# Fitting a nanobody to MJ1624

How does a binder grip a surface crowded with charge? This site on the UPF0292 protein MJ1624 of Methanocaldococcus jannaschii mixes glutamates and basic residues with nonpolar side chains. Charged groups are already well served by water, so a binder that covers them must repay the cost of displacing it.

Target sequence: MRRDEYFEKLLEVIEELKIEAEEKPIIVEGKRDVESLEKLGVEGTFIIIAKTPIYLIADELVRKRVKEVILLTDFDRRGRMLAKAIIEEFRHRGIKVNTKIRHEIFIYTNSGIRDIESLFSYVNKRLF

Starting nanobody (VHH): EVQLVESGGGVVQPGGSLRLSCAASGFTVRLKAMSWVRQAPGKGPEWVSSIWGARGNTLYADSVKGRFTISRDNSKNTLYLQMNSLRPEDTALYYCARDNFSIFPEDLDYSSQGTLVTVSS

Co-folded model of the target and the binder:
């Protein structure tokens, strides 16, 4: 697939994210990830997982009757380890973890970013 | 800039009703989880109610279930709390906040200053 086709697919994934976020909270690692997503026009409920044990986040999600979340942890080793921990913990609670959007972002940025924080800059550079 | 401005507090007799409003600017109320939190004199913050998701999923603390109703008017970008059958133990400073699903009510994202509700005979 040509590089400009990847960029078009990335924009479609971001639009899908906007739609999904209407009914599903988004899990991110930090505030800078939220800022990057908001600059892209993604609005929603963001759950920042820094410093809060994953099981406590899961408890609150169960209390709020959340059935599915969108996982957007970073693509580096730490972010992959967090993703695994979140998936395992939430599986025990019956909370579906949507990883499709995260995977598509990784593919269609051609592995060119390590974190969600960089997504806006990545997109913005290519719009001009 | 994100702003939350609440109103509607006051003094009411037991069994009475009040409606709190929370007008939001700088973001879309429909697209954020929103909560009411209260703080009684000498106590820590207590989560009261939340509404989240575009379809409007609502949740209540056991202490208020059946008496309080959270709602929002997306055209006015405003969150409401209808409080019926008020009791003296409902006396508190009530504030609205964007809910980041923290288990700790003091750690919620952006909070209003609060409006005092006093329930006394």
């Amino acid at each position: 697939m040509r590089r400009d086709e990847y960029f078009e697919k990335l924009l479609e994934v971001i639009e899908e994210l906007k739609i999904e976020a209407e009914e599903k909270p988004i899990i991110v690692e930090g505030k800078r990830d939220v800022e990057s997503l908001e600059k892209l026009g993604v609005e929603g409920t963001f759950i920042i997982i820094a410093k809060t044990p994953i099981y406590l986040i899961a408890d609150e999600l169960v209390r709020k009757r959340v059935k599915e979340v969108i996982l957007l942890t970073d693509f580096d080793r730490r972010g992959r380890m967090l993703a695994k921990a979140i998936i395992e913990e939430f599986r025990h609670r019956g909370i579906k973890v949507n990883t499709k959007i995260r995977h598509e972002i990784f593919i269609y940025t051609n592995s060119g970013i390590r974190d969600i924080e960089s997504l806006f800059s990545y997109v913005n550079k290519r719009l001009f | 800039e994100v702003q939350l401005v609440e109103s509607g507090g006051g003094v009411v007799q037991p069994g009475g009703s009040l409606r709190l409003s929370c007008a939001a600017s700088g973001f879309t109320v429909r697209l954020k989880a929103m909560s009411w939190v209260r703080q009684a004199p000498g106590k820590g913050p207590e989560w009261v109610s939340s509404i989240w998701g575009a379809r409007g999923n609502t949740l209540y603390a056991d202490s208020v279930k059946g008496r309080f109703t959270i709602s929002r008017d997306n055209s006015k970008n405003t969150l409401y709390l209808q409080m019926n059958s008020l009791r003296p133990e409902d006396t508190a400073l009530y504030y609205c906040a964007r809910d980041n699903f923290s288990i700790f009510p003091e750690d919620l994202d952006y909070s209003s200053q609060g409006t005092l509700v006093t329930v006394s005979s």

Every structure and binding outcome here is a computer prediction, not a measurement. Residues are numbered sequentially along each chain, without an antibody numbering scheme. Each candidate makes one change to the incumbent, the best binder so far, and is compared with it.

## 1. Lys32 to Arg

Binder Lys32 forms a salt bridge with target Glu38 and rests against Gly44, hydrogen bonding to its backbone. What does changing it to Arg do to binding?

Prediction: It strengthens binding, and Arg32 is carried forward. Arginine gives up the hydrogen bond to Gly44 but pairs with target Glu43 as well as Glu38. Nearby, the backbone of binder Thr28 gains a hydrogen bond to Glu43. The broad guanidinium group probably spans these glutamates better than lysine's amine can.

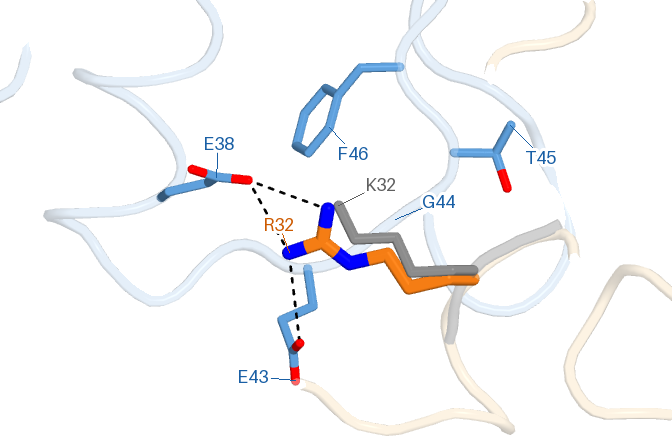
Lys32 to Arg, with the old side chain gray, the new one orange, and target Glu38, Glu43, Gly44, Thr45 and Phe46 blue. Only one of the repeated predictions is pictured each time, with dashes for its possible hydrogen bonds; the description keeps to bonds found in a majority of the models.

## 2. Phe101 to Leu

Binder Phe101 nestles among target Pro25, Thr45, Ile47, Leu61, Lys64 and Val66. How would Leu change the binder's engagement with the target?

Prediction: It weakens engagement greatly, and the incumbent stays. Leucine loses touch with Ile47 and Val66. Although hydrophobic, it seems too small to fill this largely nonpolar pocket as the ring does.

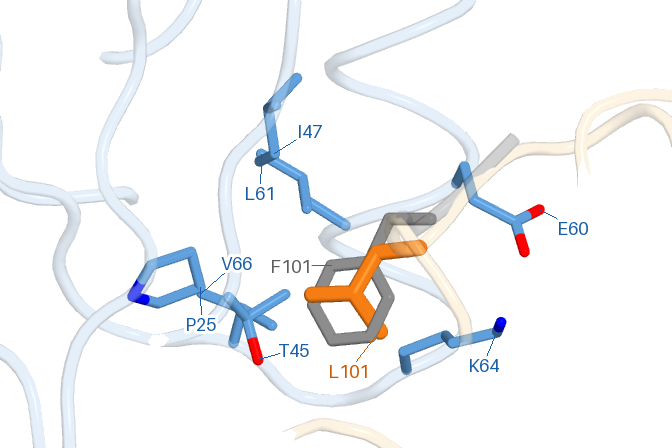
Phe101 to Leu among target Pro25, Thr45, Ile47, Leu61, Lys64 and Val66.

## 3. Phe104 to Asn

Binder Phe104, in the third complementarity-determining loop (CDR3), makes no lasting contact with the target. Could you say whether Asn is a favourable change for binding?

Prediction: Yes, favourable, and Asn104 joins Arg32 in the incumbent. Asparagine has no stable partner on the target either, so the contacts do not explain the gain.

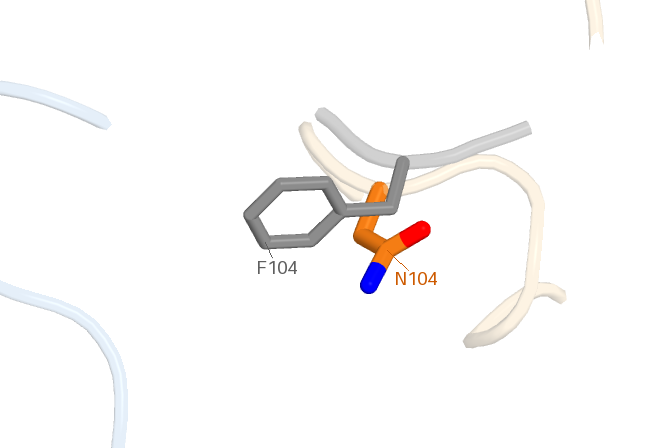
Phe104 to Asn, with no target residue near enough to be drawn.

## 4. Asn100 to Val

Binder Asn100 only grazes target strand residues Phe46 and Ile47. What does Val here do to binding?

Prediction: It weakens binding sharply, so Asn100 remains. Valine reaches target Ile48, but target Glu43 loses a hydrogen bond from binder Thr28 and its salt bridge with Arg32. The backbone of binder Ala33 also loses its bond to target Thr45. The branched side chain may shift the neighbouring loop, costing more than the new contact returns.

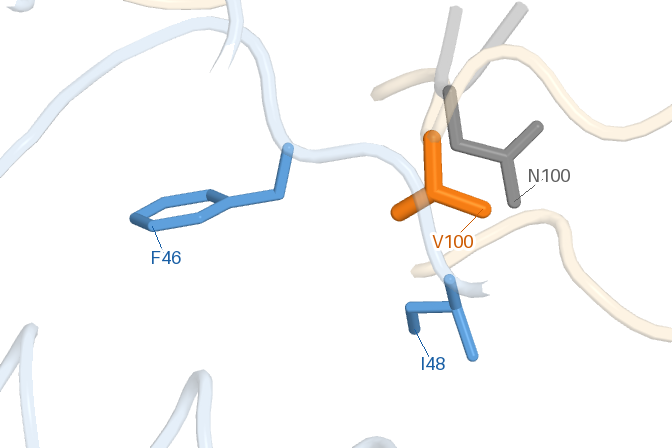
Asn100 to Val beside target Phe46 and Ile48.

## 5. Phe101 to Tyr

Binder Phe101 occupies the pocket that includes target Ile47, Leu61 and Val66. How would Tyr, which adds a hydroxyl, change engagement?

Prediction: It weakens engagement greatly, and Phe101 stays. Tyrosine keeps the ring's partners and also touches target Glu60, but binder Arg30 and Leu31 lose hold of target Glu22. The hydroxyl may be hard to accommodate without shifting the binder. Taken with the leucine result, this suggests a pocket closely matched to phenylalanine.

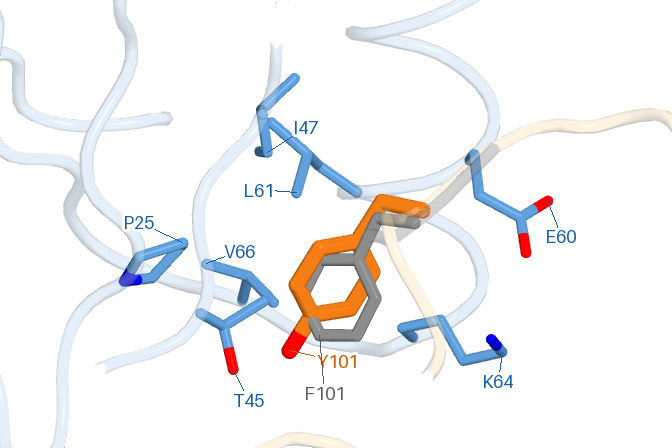
Phe101 to Tyr among target Pro25, Thr45, Ile47, Glu60, Leu61, Lys64 and Val66.

## 6. Arg32 to Asn

Binder Arg32 pairs with target Glu38 and Glu43 and lies against Gly44. Is Asn a favourable change for binding?

Prediction: No, unfavourable, and the incumbent stands. Asparagine hydrogen bonds to Glu43, but the salt bridges and the Gly44 contact disappear. It is probably too short to reach across to Glu38.

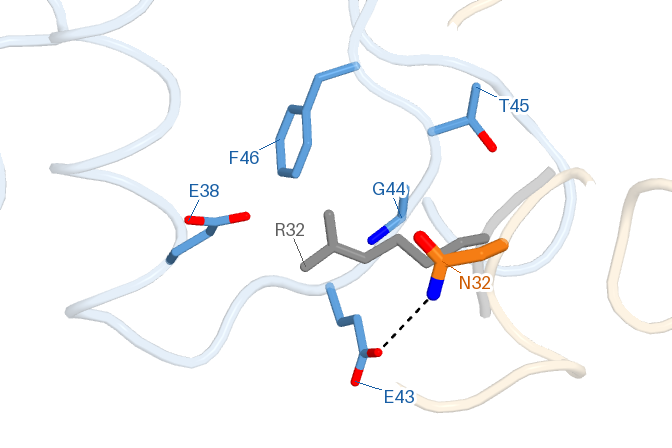
Arg32 to Asn beside target Glu38, Glu43 and Gly44.

## 7. Leu59 to Tyr

Binder Leu59 leans on target Lys64 and Arg65, where a helix gives way to a loop. What does Tyr here do to binding?

Prediction: It weakens binding by a wide margin, so Leu59 is kept. Tyrosine retains those contacts and adds a hydrogen bond to the Lys64 backbone. Elsewhere, however, target Glu43 loses its salt bridge with binder Arg32 and its bond to the Thr28 backbone. The bulkier ring may tilt the binder away from Glu43.

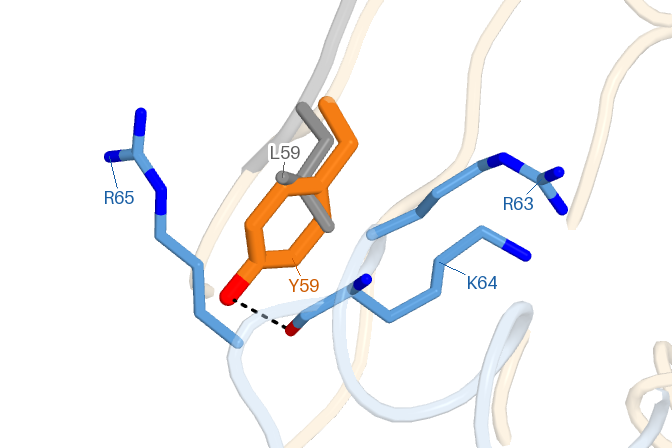
Leu59 to Tyr beside target Arg63, Lys64 and Arg65.

## 8. Phe27 to Lys

Binder Phe27, in CDR1, just brushes target Glu43. How would Lys change engagement?

Prediction: It weakens engagement severely, and Phe27 stays. Lysine forms a salt bridge with target Glu38, but Glu43 loses its hydrogen bonds with binder Thr28 and its salt bridge with Arg32. The phenyl ring plausibly supports the loop shape that those contacts need.

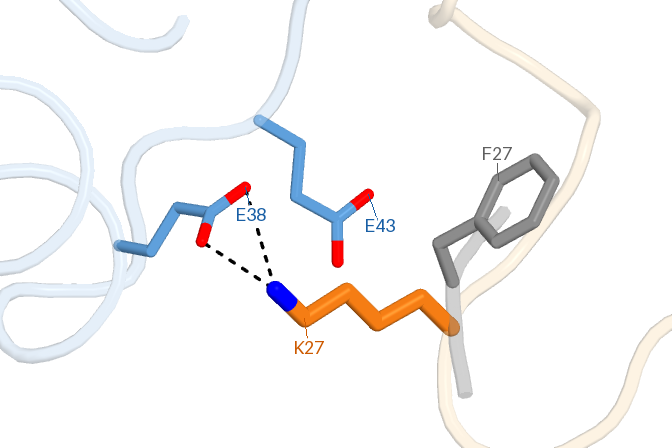
Phe27 to Lys beside target Glu38 and Glu43.

## 9. Ala54 to Ser

Binder Ala54, in CDR2, touches target Glu22 and hydrogen bonds through its backbone to that helical residue and to Glu23. Could you say whether Ser is favourable for binding?

Prediction: Neutral, neither favourable nor harmful, so the incumbent is unchanged. Serine adds a hydrogen bond to Glu23, as does binder Asn57. These bonds may do little more than replace ones made with water.

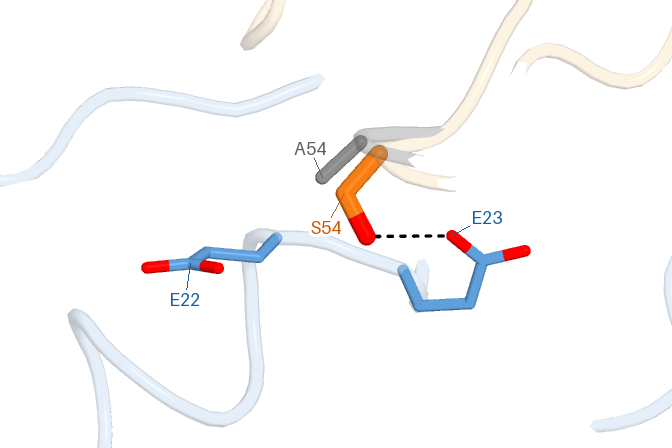
Ala54 to Ser beside target Glu22 and Glu23.

## 10. Ala54 to Gly

Binder Ala54 sits against target Glu22, its backbone bonded to Glu22 and Glu23. What does removing its methyl group, leaving Gly, do to binding?

Prediction: It strengthens binding slightly, and Gly54 enters the incumbent alongside Arg32 and Asn104. The packing against Glu22 goes, while the backbone bonds persist. The backbone seems to do the useful work here, and glycine may let it settle more comfortably.

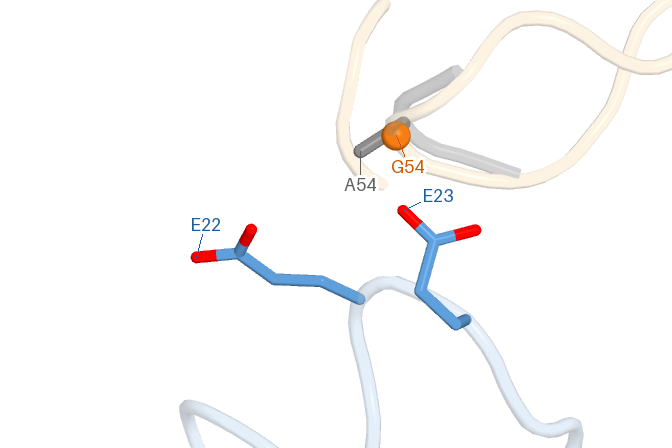
Ala54 to Gly beside target Glu22 and Glu23.

## 11. Arg32 to Tyr

Binder Arg32 forms salt bridges with target Glu38 and Glu43 and lies along Glu43 and Gly44. How would Tyr change engagement?

Prediction: It leaves engagement about the same, and Arg32 stays. Tyrosine hydrogen bonds to Glu38 and covers target Glu43, Gly44 and Phe46. Positive charge therefore appears optional. What arginine and tyrosine share, and lysine and asparagine lack here, is contact with Glu38 and Glu43 at once.

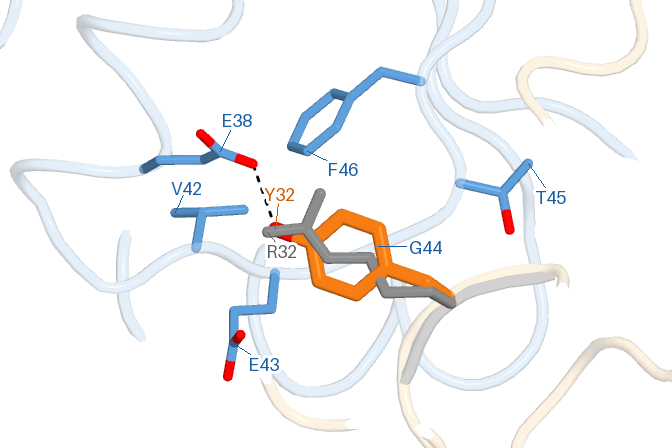
Arg32 to Tyr beside target Glu38, Glu43, Gly44 and Phe46.

## 12. Trp52 to Ile

Binder Trp52 donates a hydrogen bond to the backbone of target Lys64 and rests on Val66. Would Ile be a favourable change for binding?

Prediction: No, unfavourable, so Trp52 is retained. Isoleucine touches Lys64, but its side chain cannot hydrogen bond and it misses Val66. The indole probably suits this spot because it combines a broad nonpolar face with an NH donor.

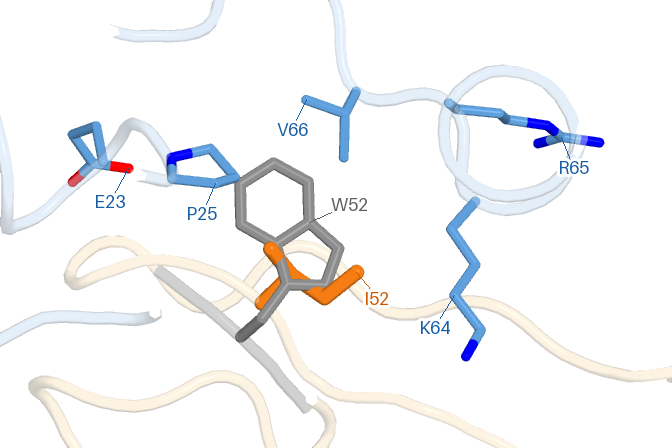
Trp52 to Ile among target Glu23, Pro25, Lys64, Arg65 and Val66.

## 13. Arg30 to His

Binder Arg30 makes a salt bridge with target Glu22. What does His here do to binding?

Prediction: It weakens binding, and the incumbent holds. Histidine finds no lasting contact with the target. Shorter than arginine and mostly uncharged at neutral pH, it likely lacks the reach and charge to pair with Glu22.

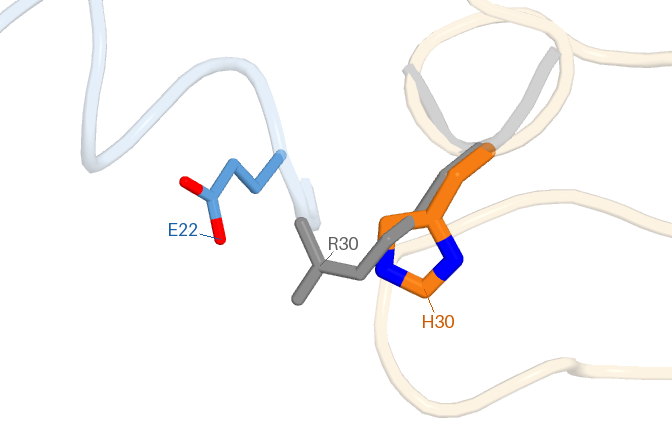
Arg30 to His beside target Glu22.

## 14. Gly54 to Lys

Binder Gly54 meets target Glu22 and Glu23 through backbone hydrogen bonds alone. How would Lys change engagement?

Prediction: It weakens engagement, and Gly54 stays. Lysine keeps the backbone bonds and forms a salt bridge with Glu22, but binder Arg30 and Leu31 lose their contacts with that glutamate. A long side chain seems to compete with its neighbours here in a way that glycine, alanine and serine do not.

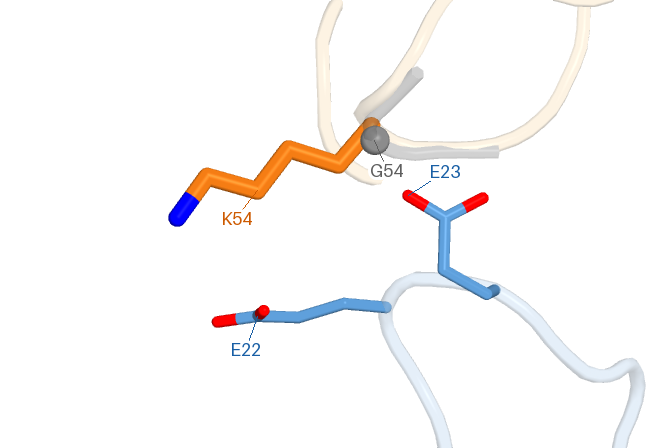
Gly54 to Lys beside target Glu22 and Glu23.

## 15. Phe101 to Leu

With Asn104 and Gly54 now in the binder, Phe101 still contacts target Pro25, Thr45, Ile47, Leu61, Lys64 and Val66. Could you say whether Leu is favourable in this setting?

Prediction: No, strongly unfavourable, and Phe101 remains. Leucine again falls short of Ile47 and Val66, and binder Trp47 parts from target Arg63 and Lys64. The intervening changes apparently do not make up for an underfilled pocket.

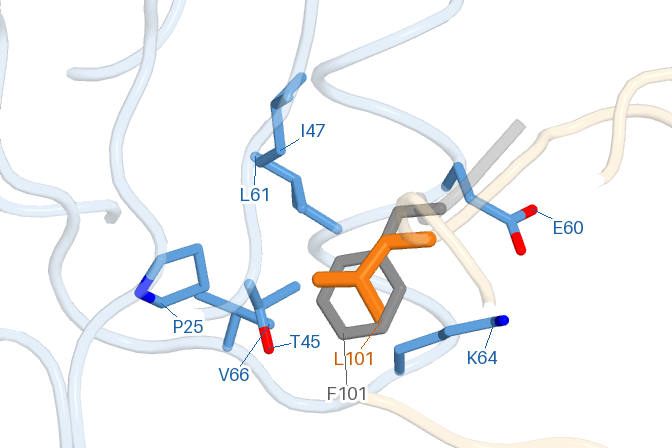
Phe101 to Leu among target Pro25, Thr45, Ile47, Leu61, Lys64 and Val66.

## 16. Ile103 to Tyr

Binder Ile103 touches Leu56 on a target helix. What does Tyr here do to binding?

Prediction: Nothing notable; binding holds steady, and Ile103 stays. Tyrosine keeps the Leu56 contact and extends to target Asp59 and Glu60. The cost of covering those acidic groups may offset the extra packing.

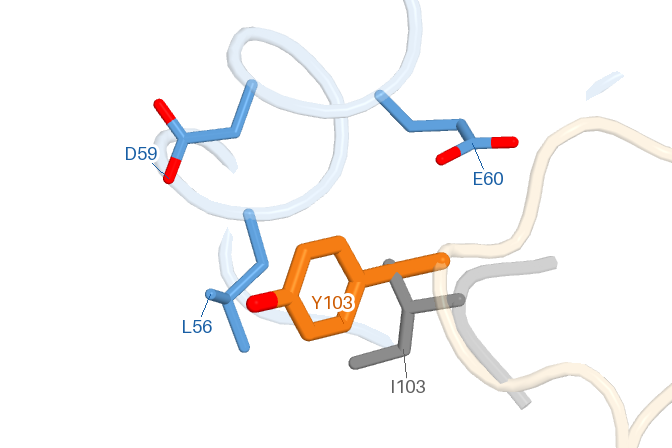
Ile103 to Tyr beside target Leu56, Asp59 and Glu60.

## The resulting design

Candidate 10 is the best overall. It combines Lys32 to Arg, Phe104 to Asn and Ala54 to Gly, and is predicted to bind far better than the starting nanobody, with a confidently modelled interface.

Final sequence: EVQLVESGGGVVQPGGSLRLSCAASGFTVRLRAMSWVRQAPGKGPEWVSSIWGGRGNTLYADSVKGRFTISRDNSKNTLYLQMNSLRPEDTALYYCARDNFSINPEDLDYSSQGTLVTVSS

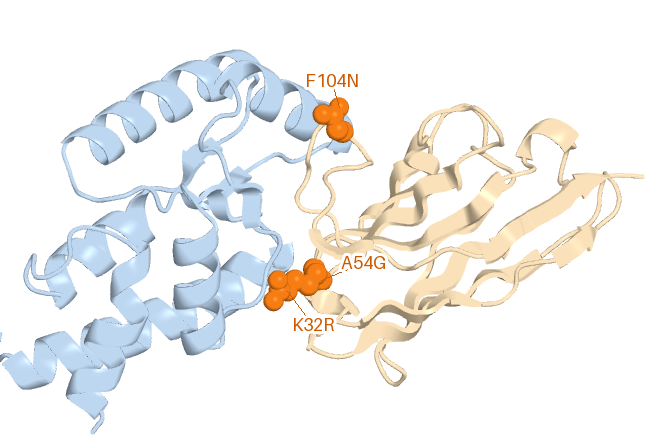
The whole final complex, with the target pale blue, the binder pale orange, and side chains that differ from the start as orange spheres.

## What this target wants from a binder

The predictions favour phenylalanine at binder position 101, in the pocket lined by target Pro25, Thr45, Ile47, Leu61, Lys64 and Val66. Both leucine and tyrosine are heavily penalised there. Around target Lys64, which pairs with binder Asp99, they favour the hydrogen-bonding indole of Trp52 over isoleucine, and the compact Leu59 over tyrosine.

For the target's glutamates, they favour a long side chain at binder position 32, arginine or tyrosine, that reaches both Glu38 and Glu43. Target Glu22 and Glu23 are best met by binder Arg30 and a small residue at 54, with glycine slightly ahead. Binder position 103 tolerates isoleucine or tyrosine, while 104 prefers asparagine to phenylalanine for reasons the contacts do not reveal.

The predictions warn against gaining a local contact at the expense of established ones. In the binder, Lys27, Tyr59 and Val100 each add an interaction while bonds to target Glu43 are lost, and Lys54 takes over Glu22 from Arg30. All are expected to weaken binding, so judge each new contact by what happens across the whole interface.